The target is a metal-binding protein from Methanomicrobia.

Target sequence: MKKEELVHLHMLLAQLKRYCEDGELGWDFEKYNGLGITPFQVHRSKEEHKQAIFVLGTELASMTAKNHFSET

Starting nanobody, numbered sequentially along its chain: QWQLVESGGGLVQAGGSLRLSCTASGFTGLPVLMAWYRQTAGNEREWVAFIFIGSLTQYAKSVKGRFTISRDNAKNTVYLQMNSLKPEDTAVYYCATLVLDFASREVIKYWGQGTPVTVSS

Structure prediction before any mutation:
């Protein structure tokens, strides 16, 4: 993916993170937050945004599994 | 590596309903979301709805309240229930997934073949 596309995906996942934090008690994105990488940091490289996407996506998936939900 | 197969498209009168299905198969990576997009002639594909693992959903303003995305994890299938259809909903509907591929360390978007939907007045 091009950097601009990765930044857009990073923004989308950050929106999902916010919805999860607002709607669920005990959601904590410690690993993602510890990176200090946000979608709006224009000086960050394509690889840094991709790293943030991998960490955030993994935390979203893990916390979803912990809550044992299978409903859509 | 991932395959997405859509079905359920067709011709329907305005005010009617359709249910689209997307069956996924894959062997590697972490799918972070499943989504529906649509495309009219001469335009880029536009996002319609997505579902993250579990029950997290989001909708485009133009379809909110009329369309519902859902998932059957046992069948690896995502659905788009489309109600109160309008002629403006006429498009080719595509299923998509965004996958974190750990082997390549790339974020990959996979597309289905598309299923056409025509809403007549």
């Amino acid at each position: 993916m091009k950097k601009e596309e990765l930044v857009h995906l990073h923004m989308l996942l950050a929106q999902l993170k916010r919805y999860c934090e607002d709607g669920e008690l005990g959601w904590d994105f410690e690993k993602y937050n510890g990176l200090g990488i946000t979608p709006f940091q224009v000086h960050r490289s394509k690889e840094e945004h991709k790293q943030a996407i991998f960490v955030l996506g993994t935390e979203l998936a893990s916390m979803t599994a912990k809550n044992h939900f299978s409903e859509t | 590596q991932w395959q997405l197969v859509e079905s359920g498209g067709g011709l329907v009168q305005a005010g009617g309903s359709l249910r689209l299905s997307c069956t996924a198969s894959g062997f590697t990576g972490l799918p972070v979301l499943m989504a529906w997009y649509r495309q009219t002639a001469g335009n880029e594909r536009e996002w319609v709805a997505f579902i993250f693992i579990g029950s997290l959903t989001q909708y485009a303003k133009s379809v909110k309240g009329r369309f519902t995305i859902s998932r059957d994890n046992a069948k690896n299938t995502v659905y788009l229930q489309m109600n109160s259809l309008k002629p403006e909903d006429t498009a080719v509907y595509y299923c998509a997934t965004l996958v974190l591929d750990f082997a390549s360390r790339e974020v990959i978007k996979y597309w289905g073949q598309g299923t056409p939907v025509t809403v007549s007045s």

Every statement about binding here rests on a computed assessment of the interface, with structures and outcomes alike predicted rather than measured.

## Design 1: p.Glu106Gly

The mutation p.Glu106Gly removes a side chain in the binder's CDR3 loop that forms a salt bridge with target Lys50. Predicted affinity is lower, so the starting nanobody remains the parent sequence. The variant cannot be placed reliably on the target, plausibly because glycine both abolishes the charge pair and loosens the loop.

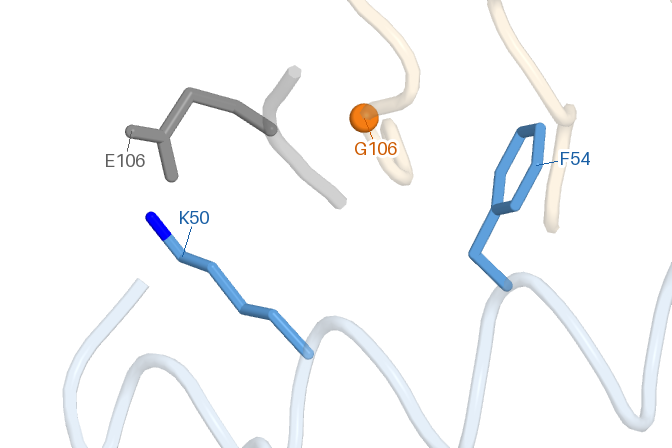
The site of p.Glu106Gly near target Lys50 and Phe54, with the old side chain in gray, the new residue in orange and target residues in blue. Dashes in these pictures mark polar contacts in a single prediction; a bond that most other predictions lack is treated as absent in the text.

## Design 2: p.Lys109Leu

In CDR3, p.Lys109Leu replaces a lysine that has no persistent contact with the target. The change is predicted to improve binding and enters the parent sequence. Leu109 rests against target Met1 and Leu9, a nonpolar patch that probably suits leucine better than a charged side chain. The binder also shifts: its framework Tyr37 gains a hydrogen bond to target His8, its Trp47 meets target Leu12, and its Leu30 draws away from target Ala61.

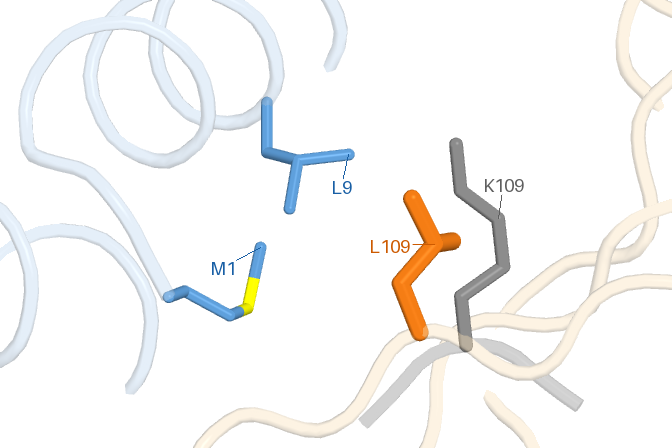
The mutation p.Lys109Leu beside target Met1 and Leu9.

## Design 3: p.Gln58Tyr

The CDR2 glutamine replaced in p.Gln58Tyr hydrogen-bonds to target Gln15 and lies against target Leu16 and Tyr19. Tyrosine is expected to hurt and is not kept. It touches only Gln15, without the hydrogen bond, suggesting that the rigid ring fits this site less well than the slender amide.

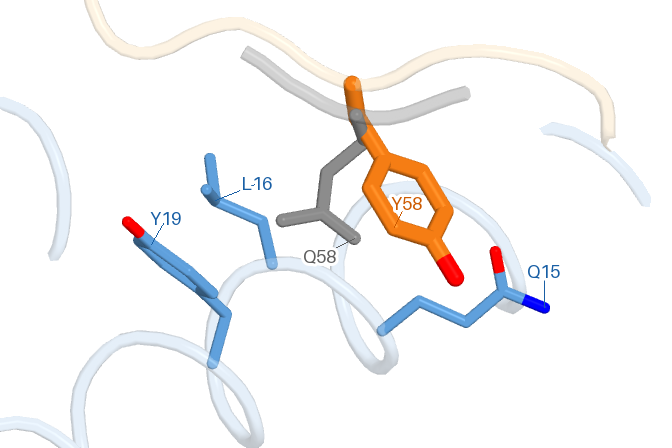
The mutation p.Gln58Tyr with target Gln15, Leu16 and Tyr19.

## Design 4: p.Phe102Gln

With p.Phe102Gln, a CDR3 ring that contacts target Phe54 becomes a polar amide. Predicted affinity is higher, and this design becomes the parent sequence. Gln102 still meets Phe54, so the contacts do not explain the gain, although an aromatic residue appears unnecessary here.

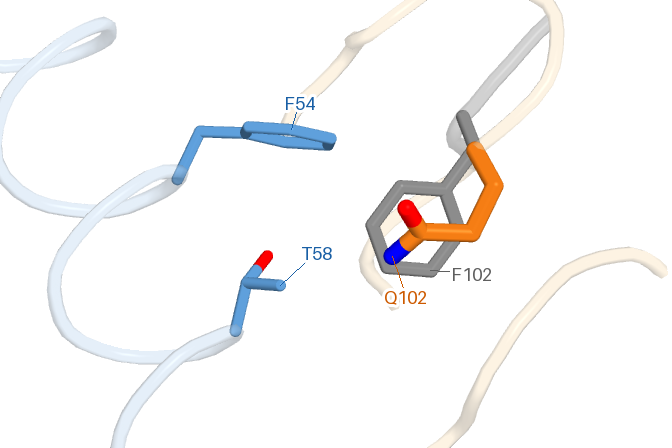
The mutation p.Phe102Gln near target Phe54 and Thr58.

## Design 5: CDR2 and CDR3 together

In p.Phe52Ile/p.Ile53Ser/p.Gln102Pro/p.Glu106Arg, the original Phe52 sits among target Leu13, Leu16, Leu60 and Ala61. Binder Ile53, Gln102 and Glu106 engage target Ala61, Phe54 and Lys50, respectively. The combination is predicted to impair binding severely and is discarded. No dependable binding mode emerges. Arginine may repel Lys50 and isoleucine may fill the ring's space poorly, but the effects cannot be separated.

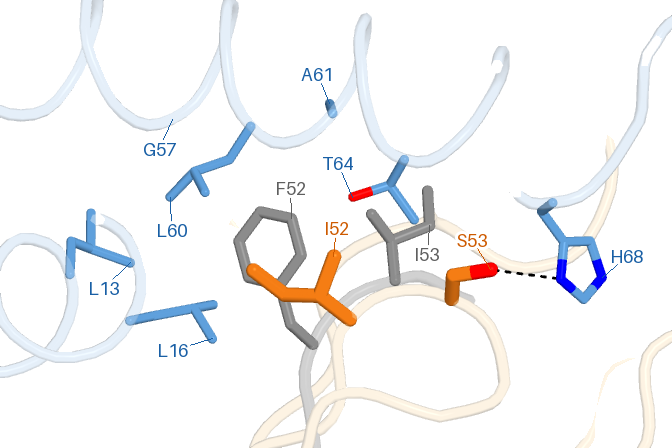
The mutations p.Phe52Ile/p.Ile53Ser, with target residues including Leu13, Leu16, Leu60 and Ala61.

## Design 6: p.Arg105Thr

The mutation p.Arg105Thr shortens a CDR3 side chain lying against target Phe54. Predicted affinity is much lower, and arginine stays. Thr105 still contacts Phe54, while elsewhere binder Gln58 loses its hydrogen bond to target Gln15. A short, branched residue may cover the ring less well or alter how the binder sits, though the contacts only partly account for so large a loss.

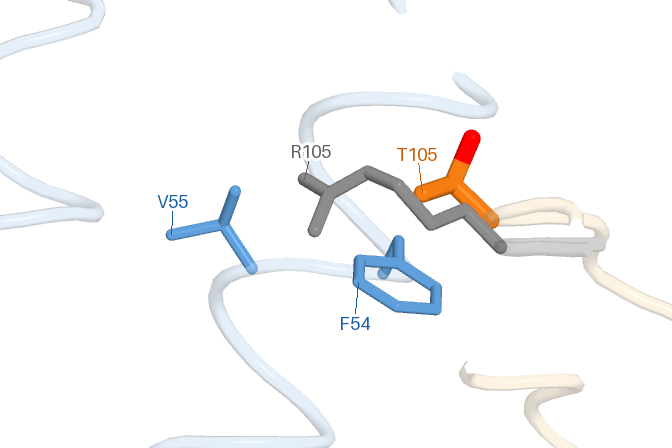
The mutation p.Arg105Thr beside target Phe54 and Val55.

## Design 7: Nonpolar replacements

The set p.Phe52Ile/p.Leu98Met/p.Asp101Ile/p.Val107Phe alters Phe52 and three CDR3 residues. Binder Val107 nestles against target Lys50, Ile53 and Phe54, whereas Leu98 only grazes target Leu9, Leu13 and Ile53, and Asp101 grazes target Phe54. These mutations are expected to hurt greatly and are dropped. The modelled complex is uncertain; crowding at position 107 and loss of the ring at 52 are both possible causes.

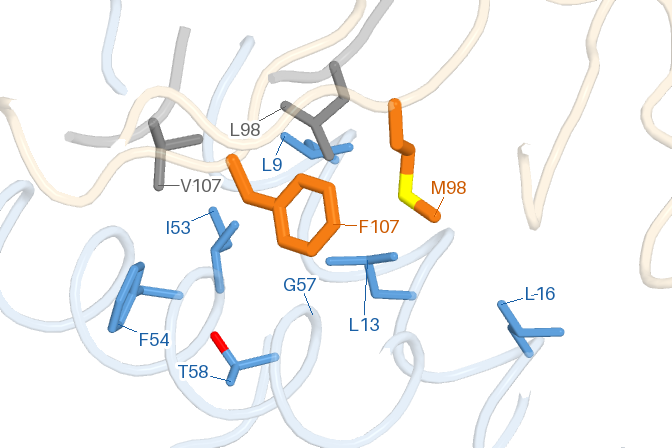
The mutations p.Leu98Met/p.Val107Phe, with target residues including Leu9, Leu13, Ile53 and Phe54.

## Design 8: Positions 52 to 54 and 102

In p.Phe52Val/p.Ile53Gly/p.Gly54Glu/p.Gln102Leu, the outgoing Phe52 and Ile53 cover the surface around target Ala61, Gly54 brushes target Thr64, and Gln102 meets target Phe54. Predicted affinity is far lower, leaving the parent sequence unchanged. The binder moves, none of the new residues holds a lasting contact, and its Leu109 loses target Met1. Shrinking the nonpolar face of CDR2 may remove an anchor, but no mutation is isolated.

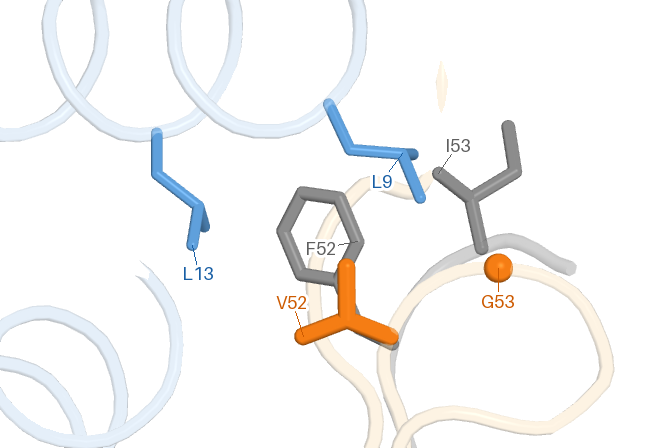
The mutations p.Phe52Val/p.Ile53Gly with target Leu9 and Leu13, the old binder superposed on the new pose.

## Design 9: All three loops

The combination p.Leu33Tyr/p.Phe52Glu/p.Gln102Tyr/p.Val107Tyr changes CDR1 Leu33, which lightly touches target Leu13, along with Phe52 among the target's leucines and two neighbors of target Phe54. It is predicted to impair binding strongly and is not retained. No trustworthy arrangement is obtained. Burying a carboxylate among leucines would probably be costly, and the tyrosines may add crowding.

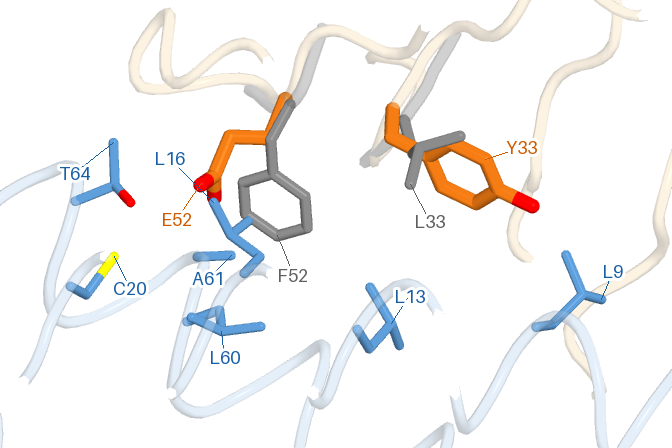
The mutations p.Leu33Tyr/p.Phe52Glu overlaid on the earlier pose, with target residues including Leu13, Leu16 and Leu60.

## Design 10: Rearranging CDR2 aromatics

Besides Phe52, p.Phe52Ile/p.Leu56Phe/p.Gln58Phe/p.Asp101Val replaces Leu56, which contacts target Leu16 and Trp27, Gln58, which hydrogen-bonds to target Gln15, and Asp101, at the edge of target Phe54. Predicted affinity is much lower, and the parent sequence stands. The variant's position is unresolved. Phenylalanine cannot reproduce the glutamine's hydrogen bond, but that is only one candidate explanation.

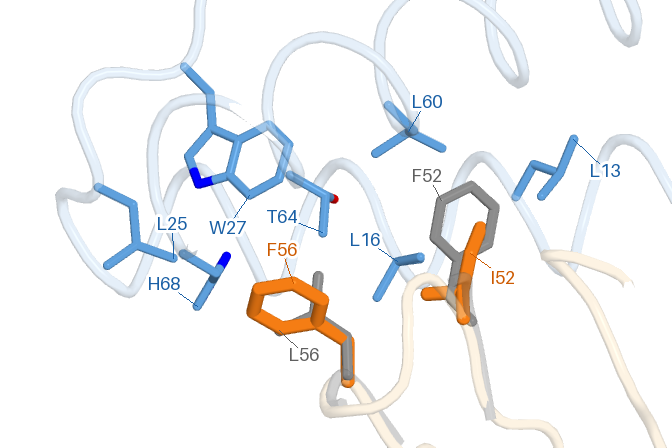
The mutations p.Phe52Ile/p.Leu56Phe overlaid on the earlier pose, with target residues including Leu16, Trp27 and Leu60.

## Design 11: Positions 30, 53, 59 and 101

Of the residues changed in p.Leu30Arg/p.Ile53Asn/p.Tyr59Met/p.Asp101Ile, only Ile53 makes firm contact, with target Ala61. Binder Leu30, Tyr59 and Asp101 merely skim target Ala61, Gln15 and Phe54, respectively. The set is expected to help, and all four mutations join the parent sequence.

Asn53 hydrogen-bonds to the backbone of target Ala61 and rests against target Thr64, while binder Leu98 settles onto target Leu13. The other three new residues remain peripheral. The added hydrogen bond is a plausible contributor, although this design cannot assign credit.

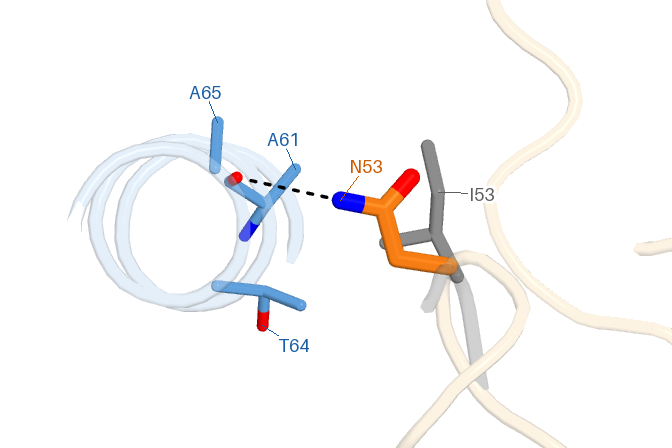
The mutation p.Ile53Asn with target Ala61, Thr64 and Ala65.

## Design 12: p.Phe52Ile

Here p.Phe52Ile appears alone, removing a ring that contacts target Leu13, Leu16, Gly57, Leu60 and Ala61. It is predicted to impair binding severely, so phenylalanine stays. Ile52 reaches only target Thr64, and the binder shifts. Although its Tyr37 gains contact with target Leu12, the hydrogen bonds from binder Tyr37, Asn53 and Gln58 all disappear. Hydrophobicity alone seems insufficient: the broad ring probably seats the binder by spanning the target's helices.

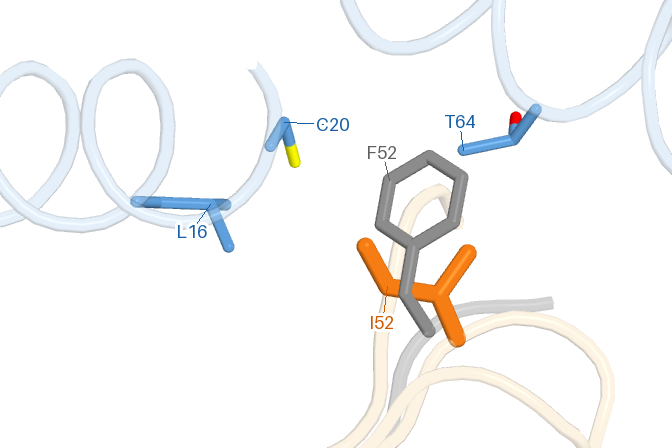
The mutation p.Phe52Ile with target Leu16, Cys20 and Thr64, the old binder superposed on the new pose.

## Design 13: p.Asn53Gly

The mutation p.Asn53Gly deletes the side chain that bonds to the target's Ala61 backbone and touches its Thr64. Predicted affinity is far lower, and asparagine is retained. Gly53 scarcely reaches Thr64. Binder Phe52 loses target Leu13 and Ala61, and Gln58 loses target Leu16, though Leu56 gains target Tyr19. A side chain here may therefore support the neighboring ring, which flexible glycine would do poorly.

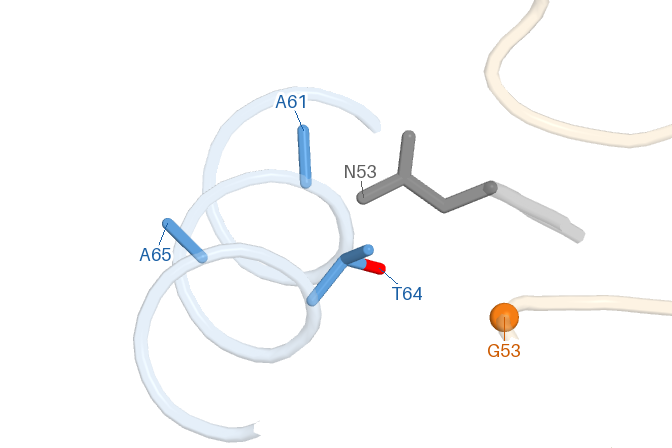
The site of p.Asn53Gly beside target Ala61, Thr64 and Ala65.

## Design 14: Gln58 with CDR3

The set p.Gln58Met/p.Leu100His/p.Arg105Val/p.Val107Met replaces the hydrogen-bond partner of target Gln15 and three residues surrounding target Phe54, of which Leu100 also covers target Gly57. It is expected to hurt substantially and is set aside. The complex cannot be modelled with confidence, perhaps because both loops are disturbed at once.

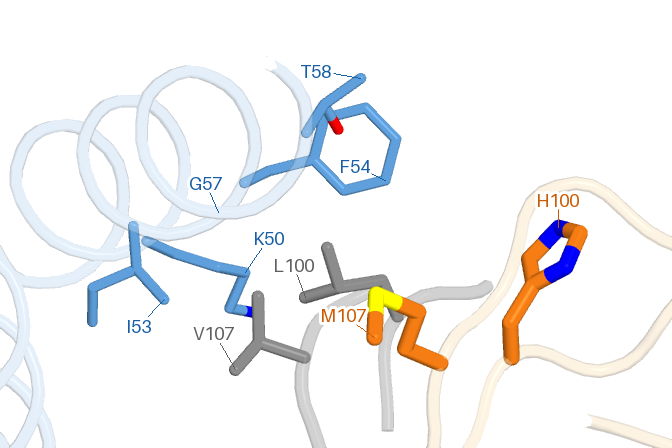
The mutations p.Leu100His/p.Val107Met overlaid on the earlier pose, with target Lys50, Ile53, Phe54, Gly57 and Thr58.

## Design 15: p.Gln58Leu

With p.Gln58Leu, a nonpolar residue replaces the amide that bonds to target Gln15 and touches target Leu16 and Tyr19. Predicted affinity is much lower, so glutamine remains. Leu58 keeps only Leu16, while binder Tyr37 loses target His8 and Phe52 loses target Leu13. New contacts, a salt bridge from binder Glu44 to target Lys2 and binder Leu100 against target Thr58, do not compensate. As with tyrosine, the likely deficit is a well-placed amide.

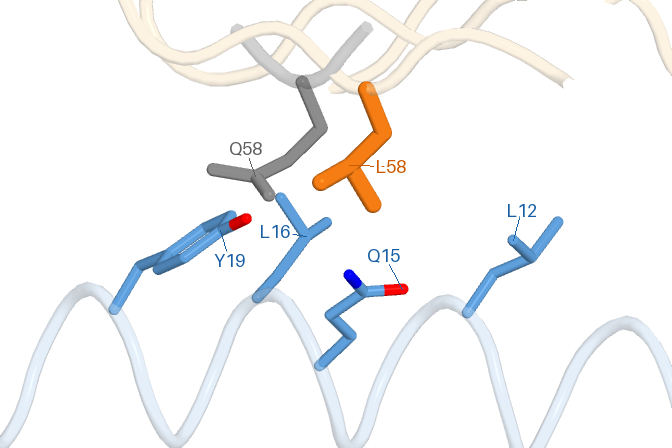
The mutation p.Gln58Leu with target Leu12, Gln15, Leu16 and Tyr19.

## Design 16: p.Ile101Met

The mutation p.Ile101Met exchanges a CDR3 residue in marginal contact with target Phe54. Predicted affinity is essentially unchanged, and the parent sequence keeps isoleucine. Methionine is equally peripheral, which probably explains the tolerance.

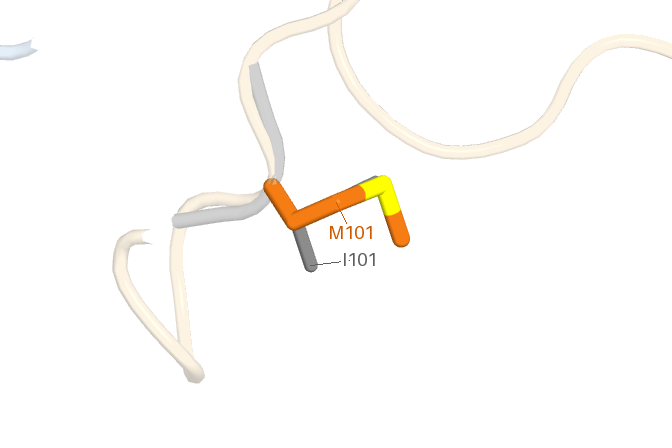
The mutation p.Ile101Met, with no target residue near enough to draw.

## Design 17: Tyrosines and asparagines

In p.Gly54Tyr/p.Gln58Asn/p.Gln102Asn/p.Arg105Tyr, the original Gly54 has no stable partner and Gln58 engages target Gln15, Leu16 and Tyr19. Binder Gln102 touches target Phe54 lightly, and Arg105 does so more firmly. The combination is predicted to impair binding greatly and is rejected. Asn58 preserves the hydrogen bond but loses Leu16 and Tyr19, Tyr54 brushes target His68 and Glu71, and the Phe54 contacts persist. Glutamine's length may thus matter too, though the other mutations could be responsible.

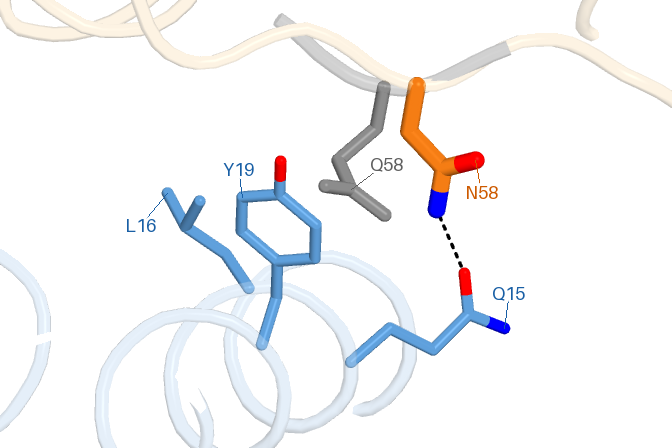
The mutation p.Gln58Asn with target Gln15, Leu16 and Tyr19.

## What the predictions favor

Design 11 is the best overall, with a confidently modelled interface and much higher predicted affinity than the starting nanobody. It carries p.Leu30Arg/p.Ile53Asn/p.Tyr59Met/p.Asp101Ile/p.Phe102Gln/p.Lys109Leu.

Final sequence: QWQLVESGGGLVQAGGSLRLSCTASGFTGRPVLMAWYRQTAGNEREWVAFIFNGSLTQMAKSVKGRFTISRDNAKNTVYLQMNSLKPEDTAVYYCATLVLIQASREVILYWGQGTPVTVSS

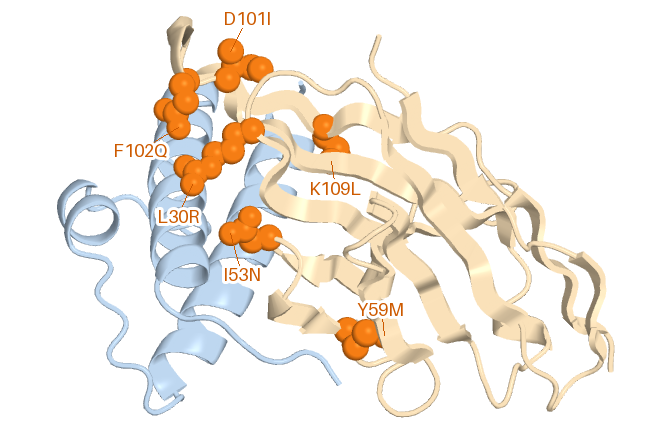
The final complex, with the target in pale blue, the binder in pale orange and side chains that differ from the start as orange spheres.

The predictions favor a binder that covers the target's nonpolar helical face with closely fitting side chains. In CDR2, this means an aromatic Phe52 among target Leu13, Leu16 and Leu60, accompanied by binder Phe50 and Leu56. In CDR3, it means leucine rather than lysine at 109, against target Met1 and Leu9, and the long Arg105 against target Phe54. Binder Trp47, Leu98, Leu100 and Val107 extend this surface, though none is tested alone.

Polar contacts complete the modelled interface: binder Gln58 with target Gln15, Asn53 with the target's Ala61 backbone, Glu106 with target Lys50, and Tyr37 with target His8. Position 101 accepts isoleucine or methionine, and 102 prefers glutamine to phenylalanine. The predictions disfavor trading the ring at 52 for a smaller branched residue, placing glycine at 53 or 106, replacing the amide at 58 with leucine or tyrosine, and shortening 105 to threonine.